Engineer: The target is a DUF3489 domain-containing protein from Alphaproteobacteria: MAKTSKAKTKTAQKRKAPAKAKTPGTRANSKQAQLIEMLKRPEGATIDEIVKKFDWQAHTVRGALAGALKKKLGLNVQSEKVEGRGRVYRIKA

The starting antibody Fv is: VH: EVKLVESGGGLVKPGGSLKLSCTASGINFELYWMSWVRQIPEKRLEWVASISLKGSAYYPDSVKGRFTISRDNVRNILYLQMSSLRSEDTALYYCARSDPLGYWGQGTLVTVSS VL: DIVMTQAAFSNPVTLGTSASISCRSTKSVLDFFGVTQLYWYLQKPGQSPQLLIYQLSNRASGVPDRFSSSGSGTDFTLRISRVEAEDVGVYYCAQLSQHSATFGGGTKLEIK

Modelled complex:
């Protein structure tokens, strides 16, 4: 429908809206910071691992890796296939 | 190959209820968000529900409170429980994989009429 | 609440020439990572929708390079060079967020 919820707005939609996790870090940047921290660890992460950890959609994760982290922020996002695990993404200094 | 098959559509009177099913094969069903999208024939597509890997459900205002999406990750079945149906809910209902709505079934028709 | 607006019909085109289909949103379609979540789908007669373009300008697998998409802010355009008879159908733009989706009303591509 033309009218959906997502209103977003800032509040509301529930989206963004609250939860029991009404912490000071409920801003969008805290999600980006968490993803960056995960990818800076030596073990890195696969798309499936990121999706499972954050309950994000796969396309959101792919857009974050290629569009936001690599392209917009200029972070050194690298990937390699690791047997038994799949394609693993890491941020290198 | 990903395959999504909807069932459970039919004719129902206003105020009635109907439960749709979508059987998924060819994917790791539990790793994808799933959605229902409906279409009035030859008209607008309207998203009506999504469900996350962890079972969190999301709806537009037009169906919130009347529709419930759920999933069975053991059987790879997506459900849509519809209640308090109205004539404007008449549509072809598609099951779709939210990655990003790139795989769709063929739809199951729901007709709400007196 | 975001609304996606498309004209119901394209200007009719001659086979082999180019077509453009416009889409306008009432609000930004950037997600919380700053990624443009704008999508294009084609529904050919009697078929389910098929994905053509994801995240503004990326072609889905198997989509010919004569399809392209661009835009910024709230204005978006799908371009089809060298229109073929198989391109007939209804083109939908969509905004996909993490928790919702909104489709435009669809634009029917007409051949002269």
């Amino acid at each position: 429908m033309a009218k959906t919820s997502k209103a977003k707005t800032k509040t509301a939609q529930k989206r963004k809206a609250p939860a029991k996790a009404k912490t000071p870090g409920t801003r969008a940047n805290s999600k980006q910071a968490q993803l960056i921290e995960m990818l800076k660890r030596p073990e890195g992460a696969t798309i499936d691992e990121i999706v499972k950890k954050f309950d994000w959609q796969a396309h959101t994760v792919r857009g974050a890796l290629a569009g936001a982290l690599k392209k917009k922020l200029g972070l050194n996002v690298q990937s390699e296939k690791v047997e038994g695990r799949g394609r693993v993404y890491r941020i290198k200094a | 190959e990903v395959k999504l098959v909807e069932s459970g559509g039919g004719l129902v009177k206003p105020g009635g209820s109907l439960k749709l099913s979508c059987t998924a094969s060819g994917i790791n069903f539990e790793l994808y968000w799933m959605s229902w999208v409906r279409q009035i024939p030859e008209k607008r597509l309207e998203w009506v529900a999504s469900i996350s890997l962890k079972g969190s459900a999301y709806y537009p205002d037009s169906v919130k409170g009347r529709f419930t999406i759920s999933r069975d990750n053991v059987r790879n079945i997506l459900y849509l429980q519809m209640s308090s149906l109205r004539s404007e809910d008449t549509a072809l209902y598609y099951c779709a994989r939210s990655d990003p709505l790139g795989y769709w079934g063929q739809g199951t028709l729901v007709t709400v009429s007196s | 609440d975001i609304v996606m607006t498309q004209a119901a019909f394209s200007n009719p085109v001659t086979l082999g020439t180019s077509a453009s289909i416009s889409c306008r949103s009432t609000k930004s379609v950037l997600d919380f990572f700053g990624v443009t979540q704008l999508y294009w789908y084609l529904q050919k007669p009697g078929q389910s929708p098929q994905l053509l373009i994801y995240q503004l300008s990326n072609r889905a697998s198997g989509v010919p390079d004569r399809f392209s998409s661009s835009g910024s802010g709230t204005d978006f355009t799908l371009r089809i060079s060298r229109v073929e008879a198989e391109d007939v159908g209804v083109y939908y733009c969509a905004q996909l967020s993490q928790h919702s989706a909104t489709f435009g009303g669809g634009t029917k591509l007409e051949i002269k």

Analyst: All structures and effects of edits here are inferred from computational predictions, not measured.

Engineer: Numbering each chain sequentially, with H: for heavy, L: for light and target residues unprefixed, the first candidate has H:K54R, H:S98T, L:F33Y and L:Q55S. What happens?

Analyst: H:K54 rests on D55, H:S98 grazes Q57 and H59, and L:Q55 hydrogen-bonds to H59's backbone. L:F33 nestles among Q32, L35, W56, T60, A64 and A68. The candidate is predicted to bind far more weakly. No reliable pose emerges to explain why.

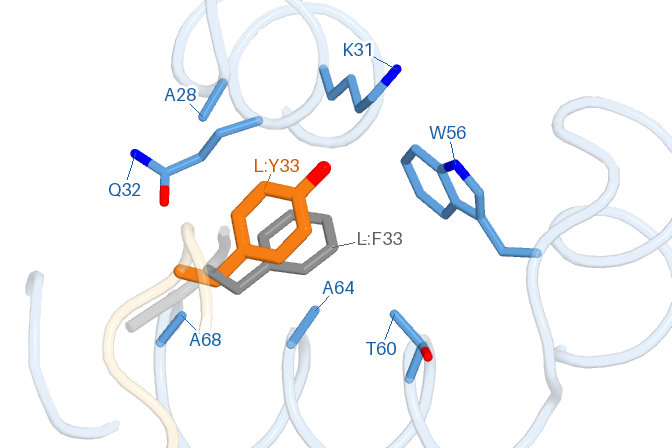
L:F33Y on the earlier pose near Q32, W56 and A64, with the old side chain gray, the new orange and the target blue. In every panel, a dashed line is a polar contact in that particular model; the text follows the consensus of the predictions, so the two can differ.

Engineer: What about H:K54G alone, at that CDR-H2 contact with D55?

Analyst: It is predicted to weaken binding. Glycine hardly reaches D55, suggesting that lysine's long side chain supplies useful packing.

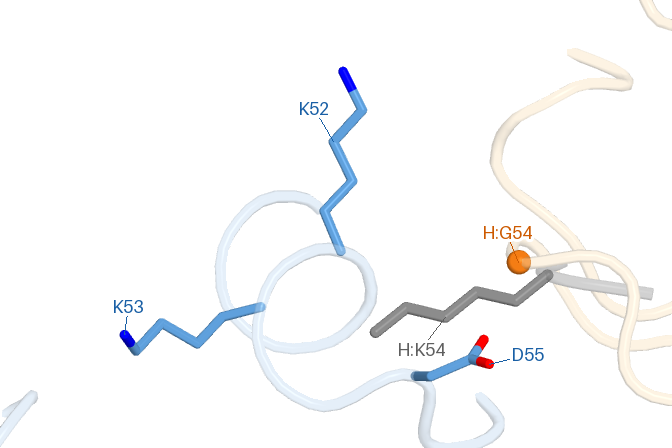
H:K54G beside K52, K53 and D55.

Engineer: And H:L31F, H:P100S, L:F32L and L:Q98L?

Analyst: H:L31 touches K52, H:P100 touches H59, and L:F32 meets A28, K31 and W56. L:Q98 lies against W56 and hydrogen-bonds to Q57 and T60. This is expected to be a much weaker binder. Its pose is too uncertain to implicate any one edit.

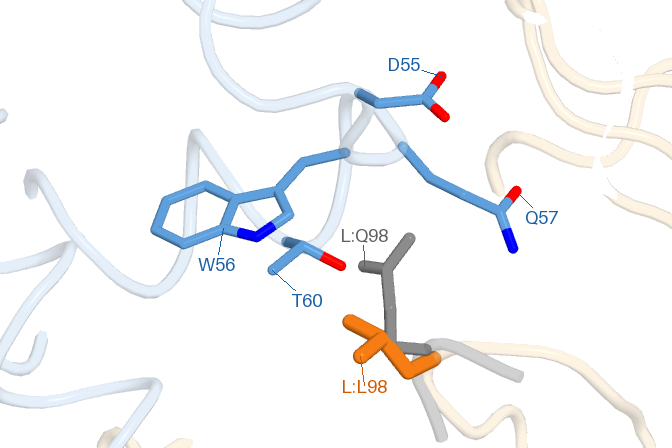
L:Q98L near W56, Q57 and T60.

Engineer: L:Q37 in CDR-L1 only brushes H59. What does L:Q37E do?

Analyst: It is predicted to strengthen binding and becomes the reference. The pose shifts: H:W33 gains a hydrogen bond to D55's backbone, while L:F32 leaves A28. The glutamate merely skims H59 and T60, so its own contacts don't explain the gain.

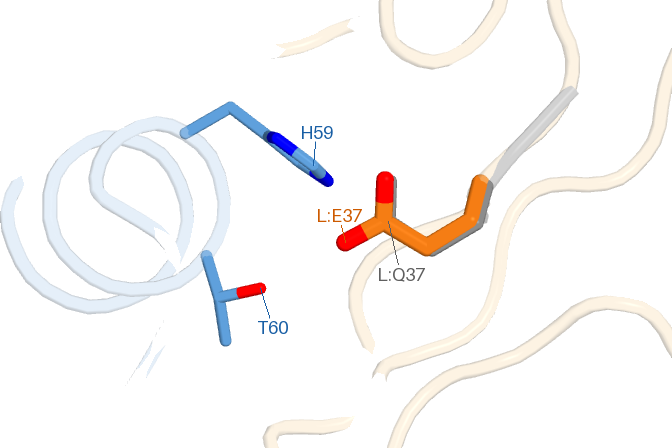
L:Q37E near H59 and T60, with the old binder on the new pose.

Engineer: From there, how do H:L31G, H:D99L, L:G34A and L:E37V fare?

Analyst: H:L31 touches K52, and H:D99 contacts A58, hydrogen-bonds to H59 and salt-bridges R62. L:G34's backbone bonds to K72, and L:E37 skims H59 and T60. The set is predicted to be deleterious. H:L99 contacts Q57 and H59 but cannot pair with R62, a plausible cost, though H:G31 and L:V37 also lose contact.

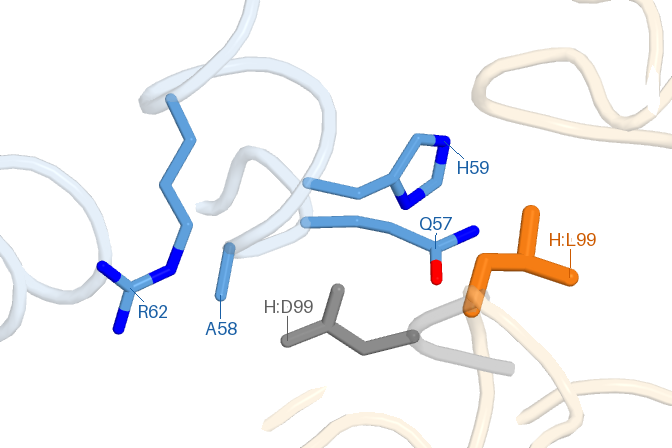
H:D99L among Q57, H59 and R62.

Engineer: What about H:L31N, H:L53V, H:S56N and H:P100Y?

Analyst: H:L31 meets K52, H:L53 touches V51 and bonds to D55 through its backbone, H:S56 has no stable partner, and H:P100 meets H59. This candidate is predicted to bind more tightly and becomes the reference. H:N31 hydrogen-bonds to D48, H:N56 to D55, H:V53 keeps V51, and H:Y100 spans H59 and R62. Amides facing carboxylates and a broader ring may both help, but no edit is isolated.

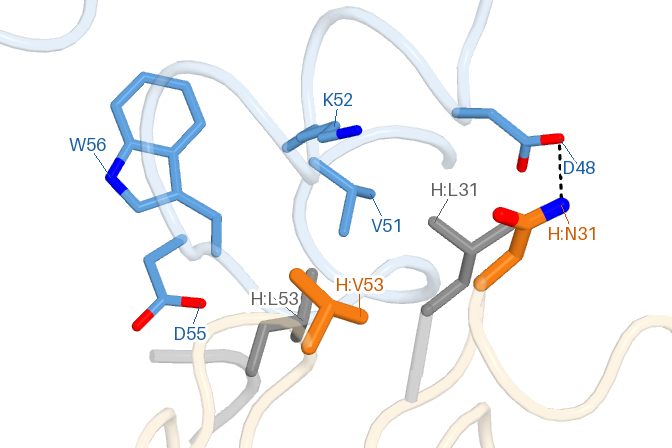
H:L53V and H:L31N near D48, V51 and K52.

Engineer: And H:N56H, L:G34Q, L:L96R and L:Q98Y?

Analyst: H:N56 bonds to D55 and L:G34 to K72, while L:L96 lies against H59 and L:Q98 against W56 and Q57. Weaker binding is predicted. The H:N56 bond, the L:L96 packing and H:D99's salt bridge all disappear, and any could contribute.

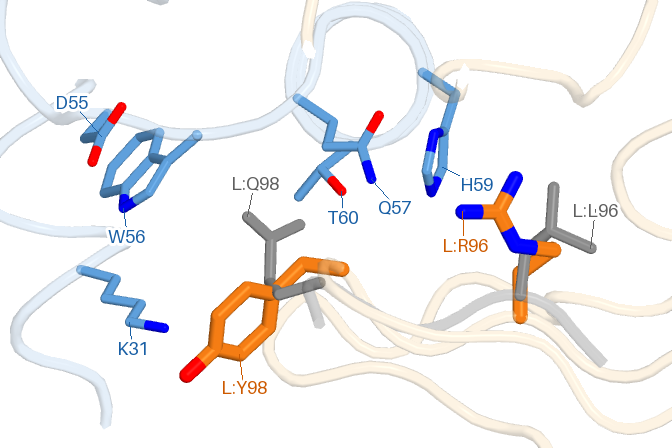
L:Q98Y and L:L96R near W56, Q57 and H59.

Engineer: How about H:N31I, H:K54Q, L:F32L and L:F33D?

Analyst: H:N31 bonds to D48, and H:K54 to K52, K53 and D55. Both phenylalanines cover K31, W56 and T60, with L:F33 also reaching Q32, L35 and A64. The edits are predicted to weaken binding greatly. Both light-chain replacements only graze K72, so losing the aromatic packing is a likely cause.

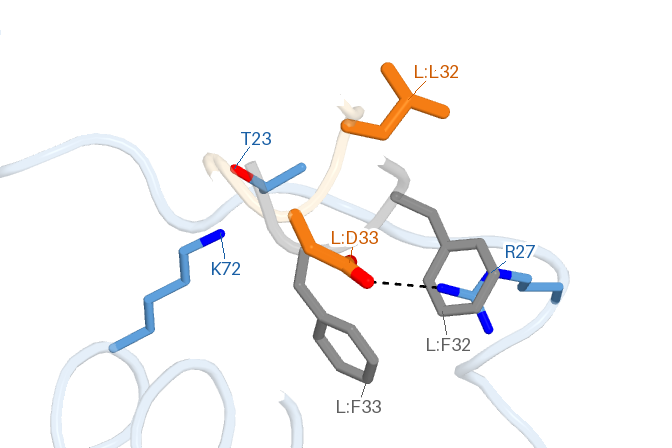
L:F33D and L:F32L with T23, R27 and K72, the old binder laid onto the new pose.

Engineer: L:Q98 in CDR-L3 contacts W56 and Q57. What does L:Q98N do?

Analyst: It is predicted to be deleterious. Asparagine hydrogen-bonds to Q57 and T60, but neither it nor L:F32 packs against W56. Extra polar bonds apparently don't make up for glutamine's reach.

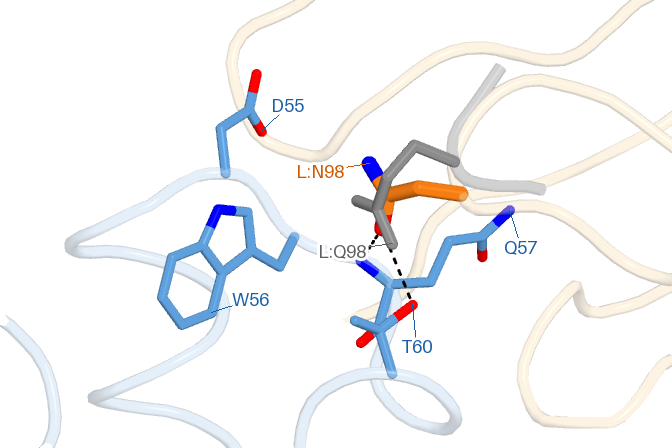
L:Q98N beside W56, Q57 and T60.

Engineer: And L:S97N, where serine lightly touches Q57 and H59?

Analyst: That is predicted to be neutral, so the reference stays. Asparagine makes the same glancing contacts, suggesting this side chain contributes little.

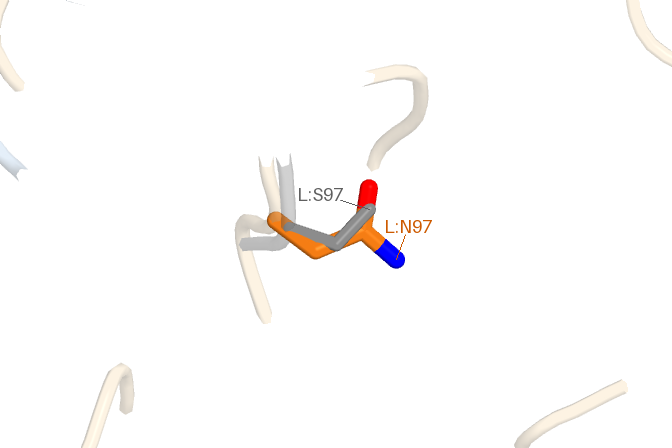
L:S97N, with no target residue close enough to draw.

Engineer: What happens with H:Y32N, H:W33R, H:S52H and L:V35L?

Analyst: H:Y32 has no lasting contact, H:W33 lies along D55, W56 and Q57, H:S52 bonds to D55, and L:V35 touches G63. A far weaker binder is expected. H:R33 salt-bridges D55 but loses W56, while H:H52 and L:L35 keep their partners. Charge may be a poor substitute for tryptophan's flat face, though the edits aren't separated.

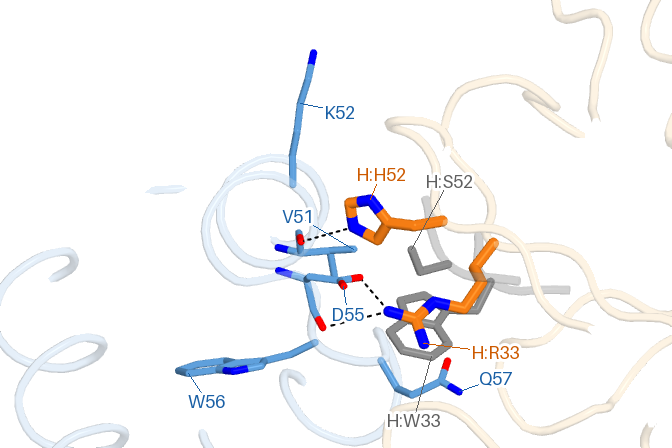
H:W33R and H:S52H near D55, W56 and Q57.

Engineer: And H:Y32F, H:S98T, L:Q55E and L:S97T?

Analyst: H:Y32 lacks a steady partner, both serines brush Q57 and H59, and L:Q55 bonds to H59's backbone. The candidate is predicted to bind more weakly. H:T98 gains a backbone bond to H59, but L:E55 loses its bond, and light-chain packing on H59 and W56 thins, which may outweigh that gain.

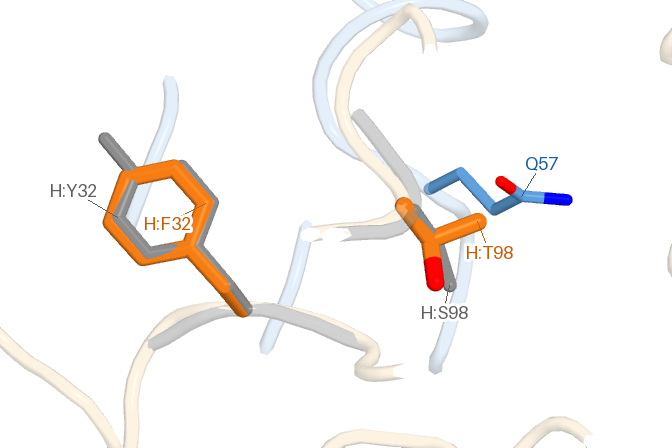
H:S98T and H:Y32F with Q57, the old binder laid onto the new pose.

Engineer: L:F33 touches K31, Q32, L35, W56, T60 and A64. What about L:F33I alone?

Analyst: It is predicted to be strongly deleterious. Isoleucine retains only W56 and A64. Hydrophobicity seems insufficient without a ring broad enough to span this patch between helices.

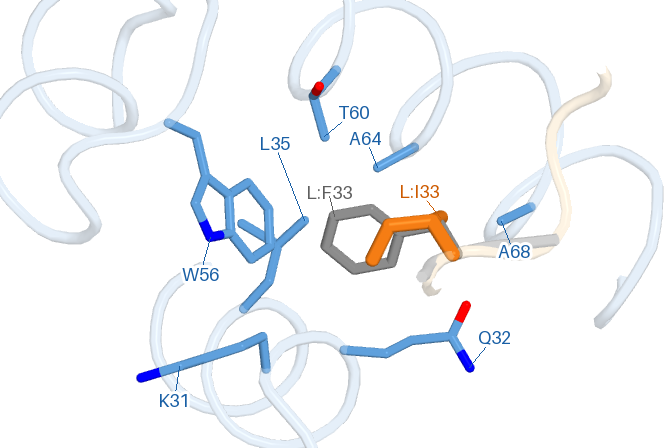
L:F33I among K31, L35, W56 and A64.

Engineer: H:V53 sits against V51. What does H:V53D do?

Analyst: It is predicted to weaken binding. Aspartate salt-bridges K52 but lies near D55, and H:S52 loses its bond there. Repulsion and lost nonpolar packing probably outweigh the new pairing.

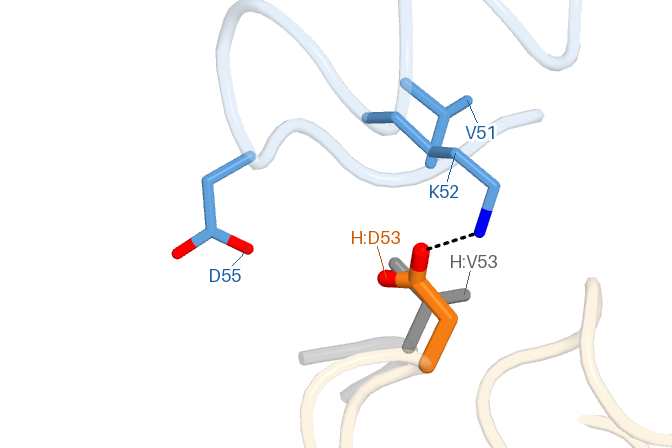
H:V53D near V51, K52 and D55, with the old binder on the new pose.

Engineer: How about H:V53L, L:D31T, L:F32W and L:L96F?

Analyst: H:V53 meets V51, L:D31 grazes T60, L:F32 covers K31, W56 and T60, and L:L96 meets H59. Much weaker binding is predicted. Several side chains grow, but without a dependable pose, crowding is only a guess.

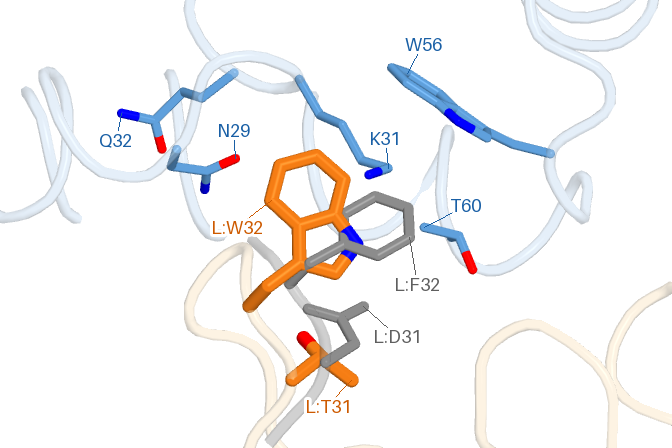
L:F32W and L:D31T on the earlier pose near K31, W56 and T60.

Engineer: And H:S52N, H:D99E, L:F32W and L:G34R?

Analyst: H:S52 bonds to D55, H:D99 engages A58, H59 and R62, L:F32 covers K31, W56 and T60, and L:G34 bonds to K72. The combination is predicted to be neutral and isn't kept. H:N52 loosens from D55, but H:E99 retains the salt bridge, L:W32 covers K31 and W56, and L:R34 keeps the backbone bond. Conserved chemistry probably explains the tolerance.

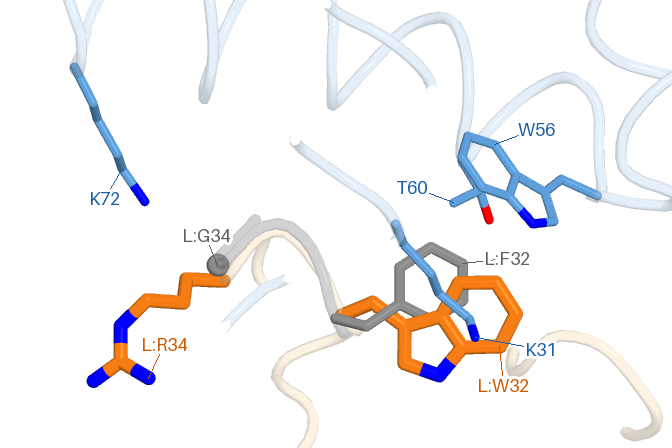
L:F32W and L:G34R near K31, W56 and K72.

Engineer: What about H:S52F, at the serine that hydrogen-bonds to D55?

Analyst: It is predicted to weaken binding sharply. The ring touches D55 without bonding, while H:W33, H:V53 and H:K54 all lose contacts. Its bulk probably displaces these neighbours.

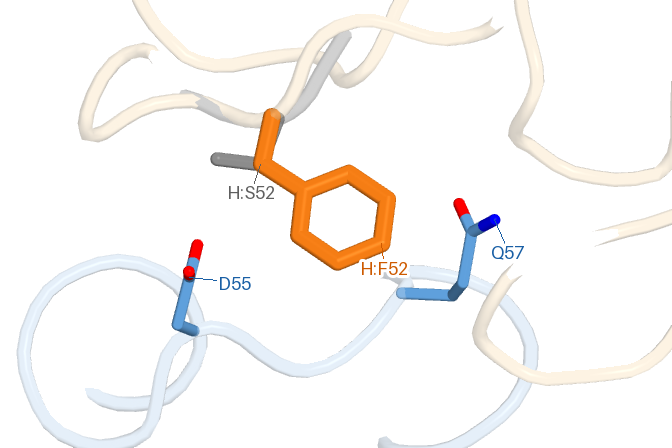
H:S52F beside D55 and Q57.

Engineer: Which candidate is best overall?

Analyst: The one carrying L:Q37E, H:L31N, H:L53V, H:S56N and H:P100Y. It has a confidently modelled interface and is predicted to bind far more tightly than the start: VH: EVKLVESGGGLVKPGGSLKLSCTASGINFENYWMSWVRQIPEKRLEWVASISVKGNAYYPDSVKGRFTISRDNVRNILYLQMSSLRSEDTALYYCARSDYLGYWGQGTLVTVSS VL: DIVMTQAAFSNPVTLGTSASISCRSTKSVLDFFGVTELYWYLQKPGQSPQLLIYQLSNRASGVPDRFSSSGSGTDFTLRISRVEAEDVGVYYCAQLSQHSATFGGGTKLEIK

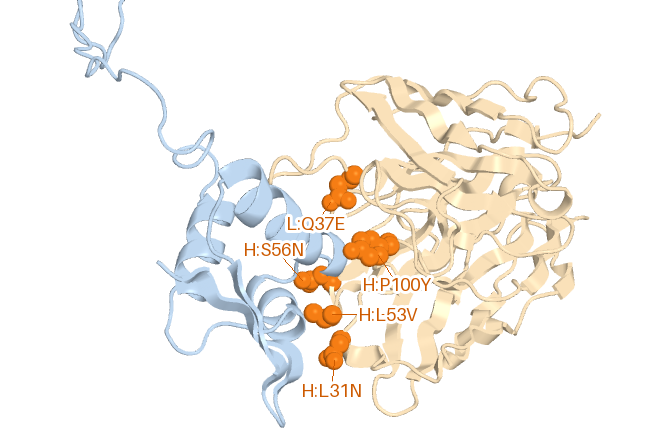
The final complex, target pale blue and binder pale orange, with changed side chains as orange spheres.

Engineer: What does this target want from a binder?

Analyst: The predictions favor aromatics around W56: phenylalanine at L:33 most clearly, phenylalanine or tryptophan at L:32, and probably H:W33. Along the D55 to Q57 loop they prefer a small polar residue at H:52 and the reach of H:K54 and L:Q98, with nonpolar H:53 against V51. L:E37 helps for unclear reasons.

Grouped edits also suggest an acid at H:99 facing R62, H:Y100 over H59 and R62, and asparagines at H:31 and H:56 facing D48 and D55. The predictions argue against bulk at H:52, negative charge at H:53, shortening H:K54 or L:Q98, and giving up the L:F33 ring.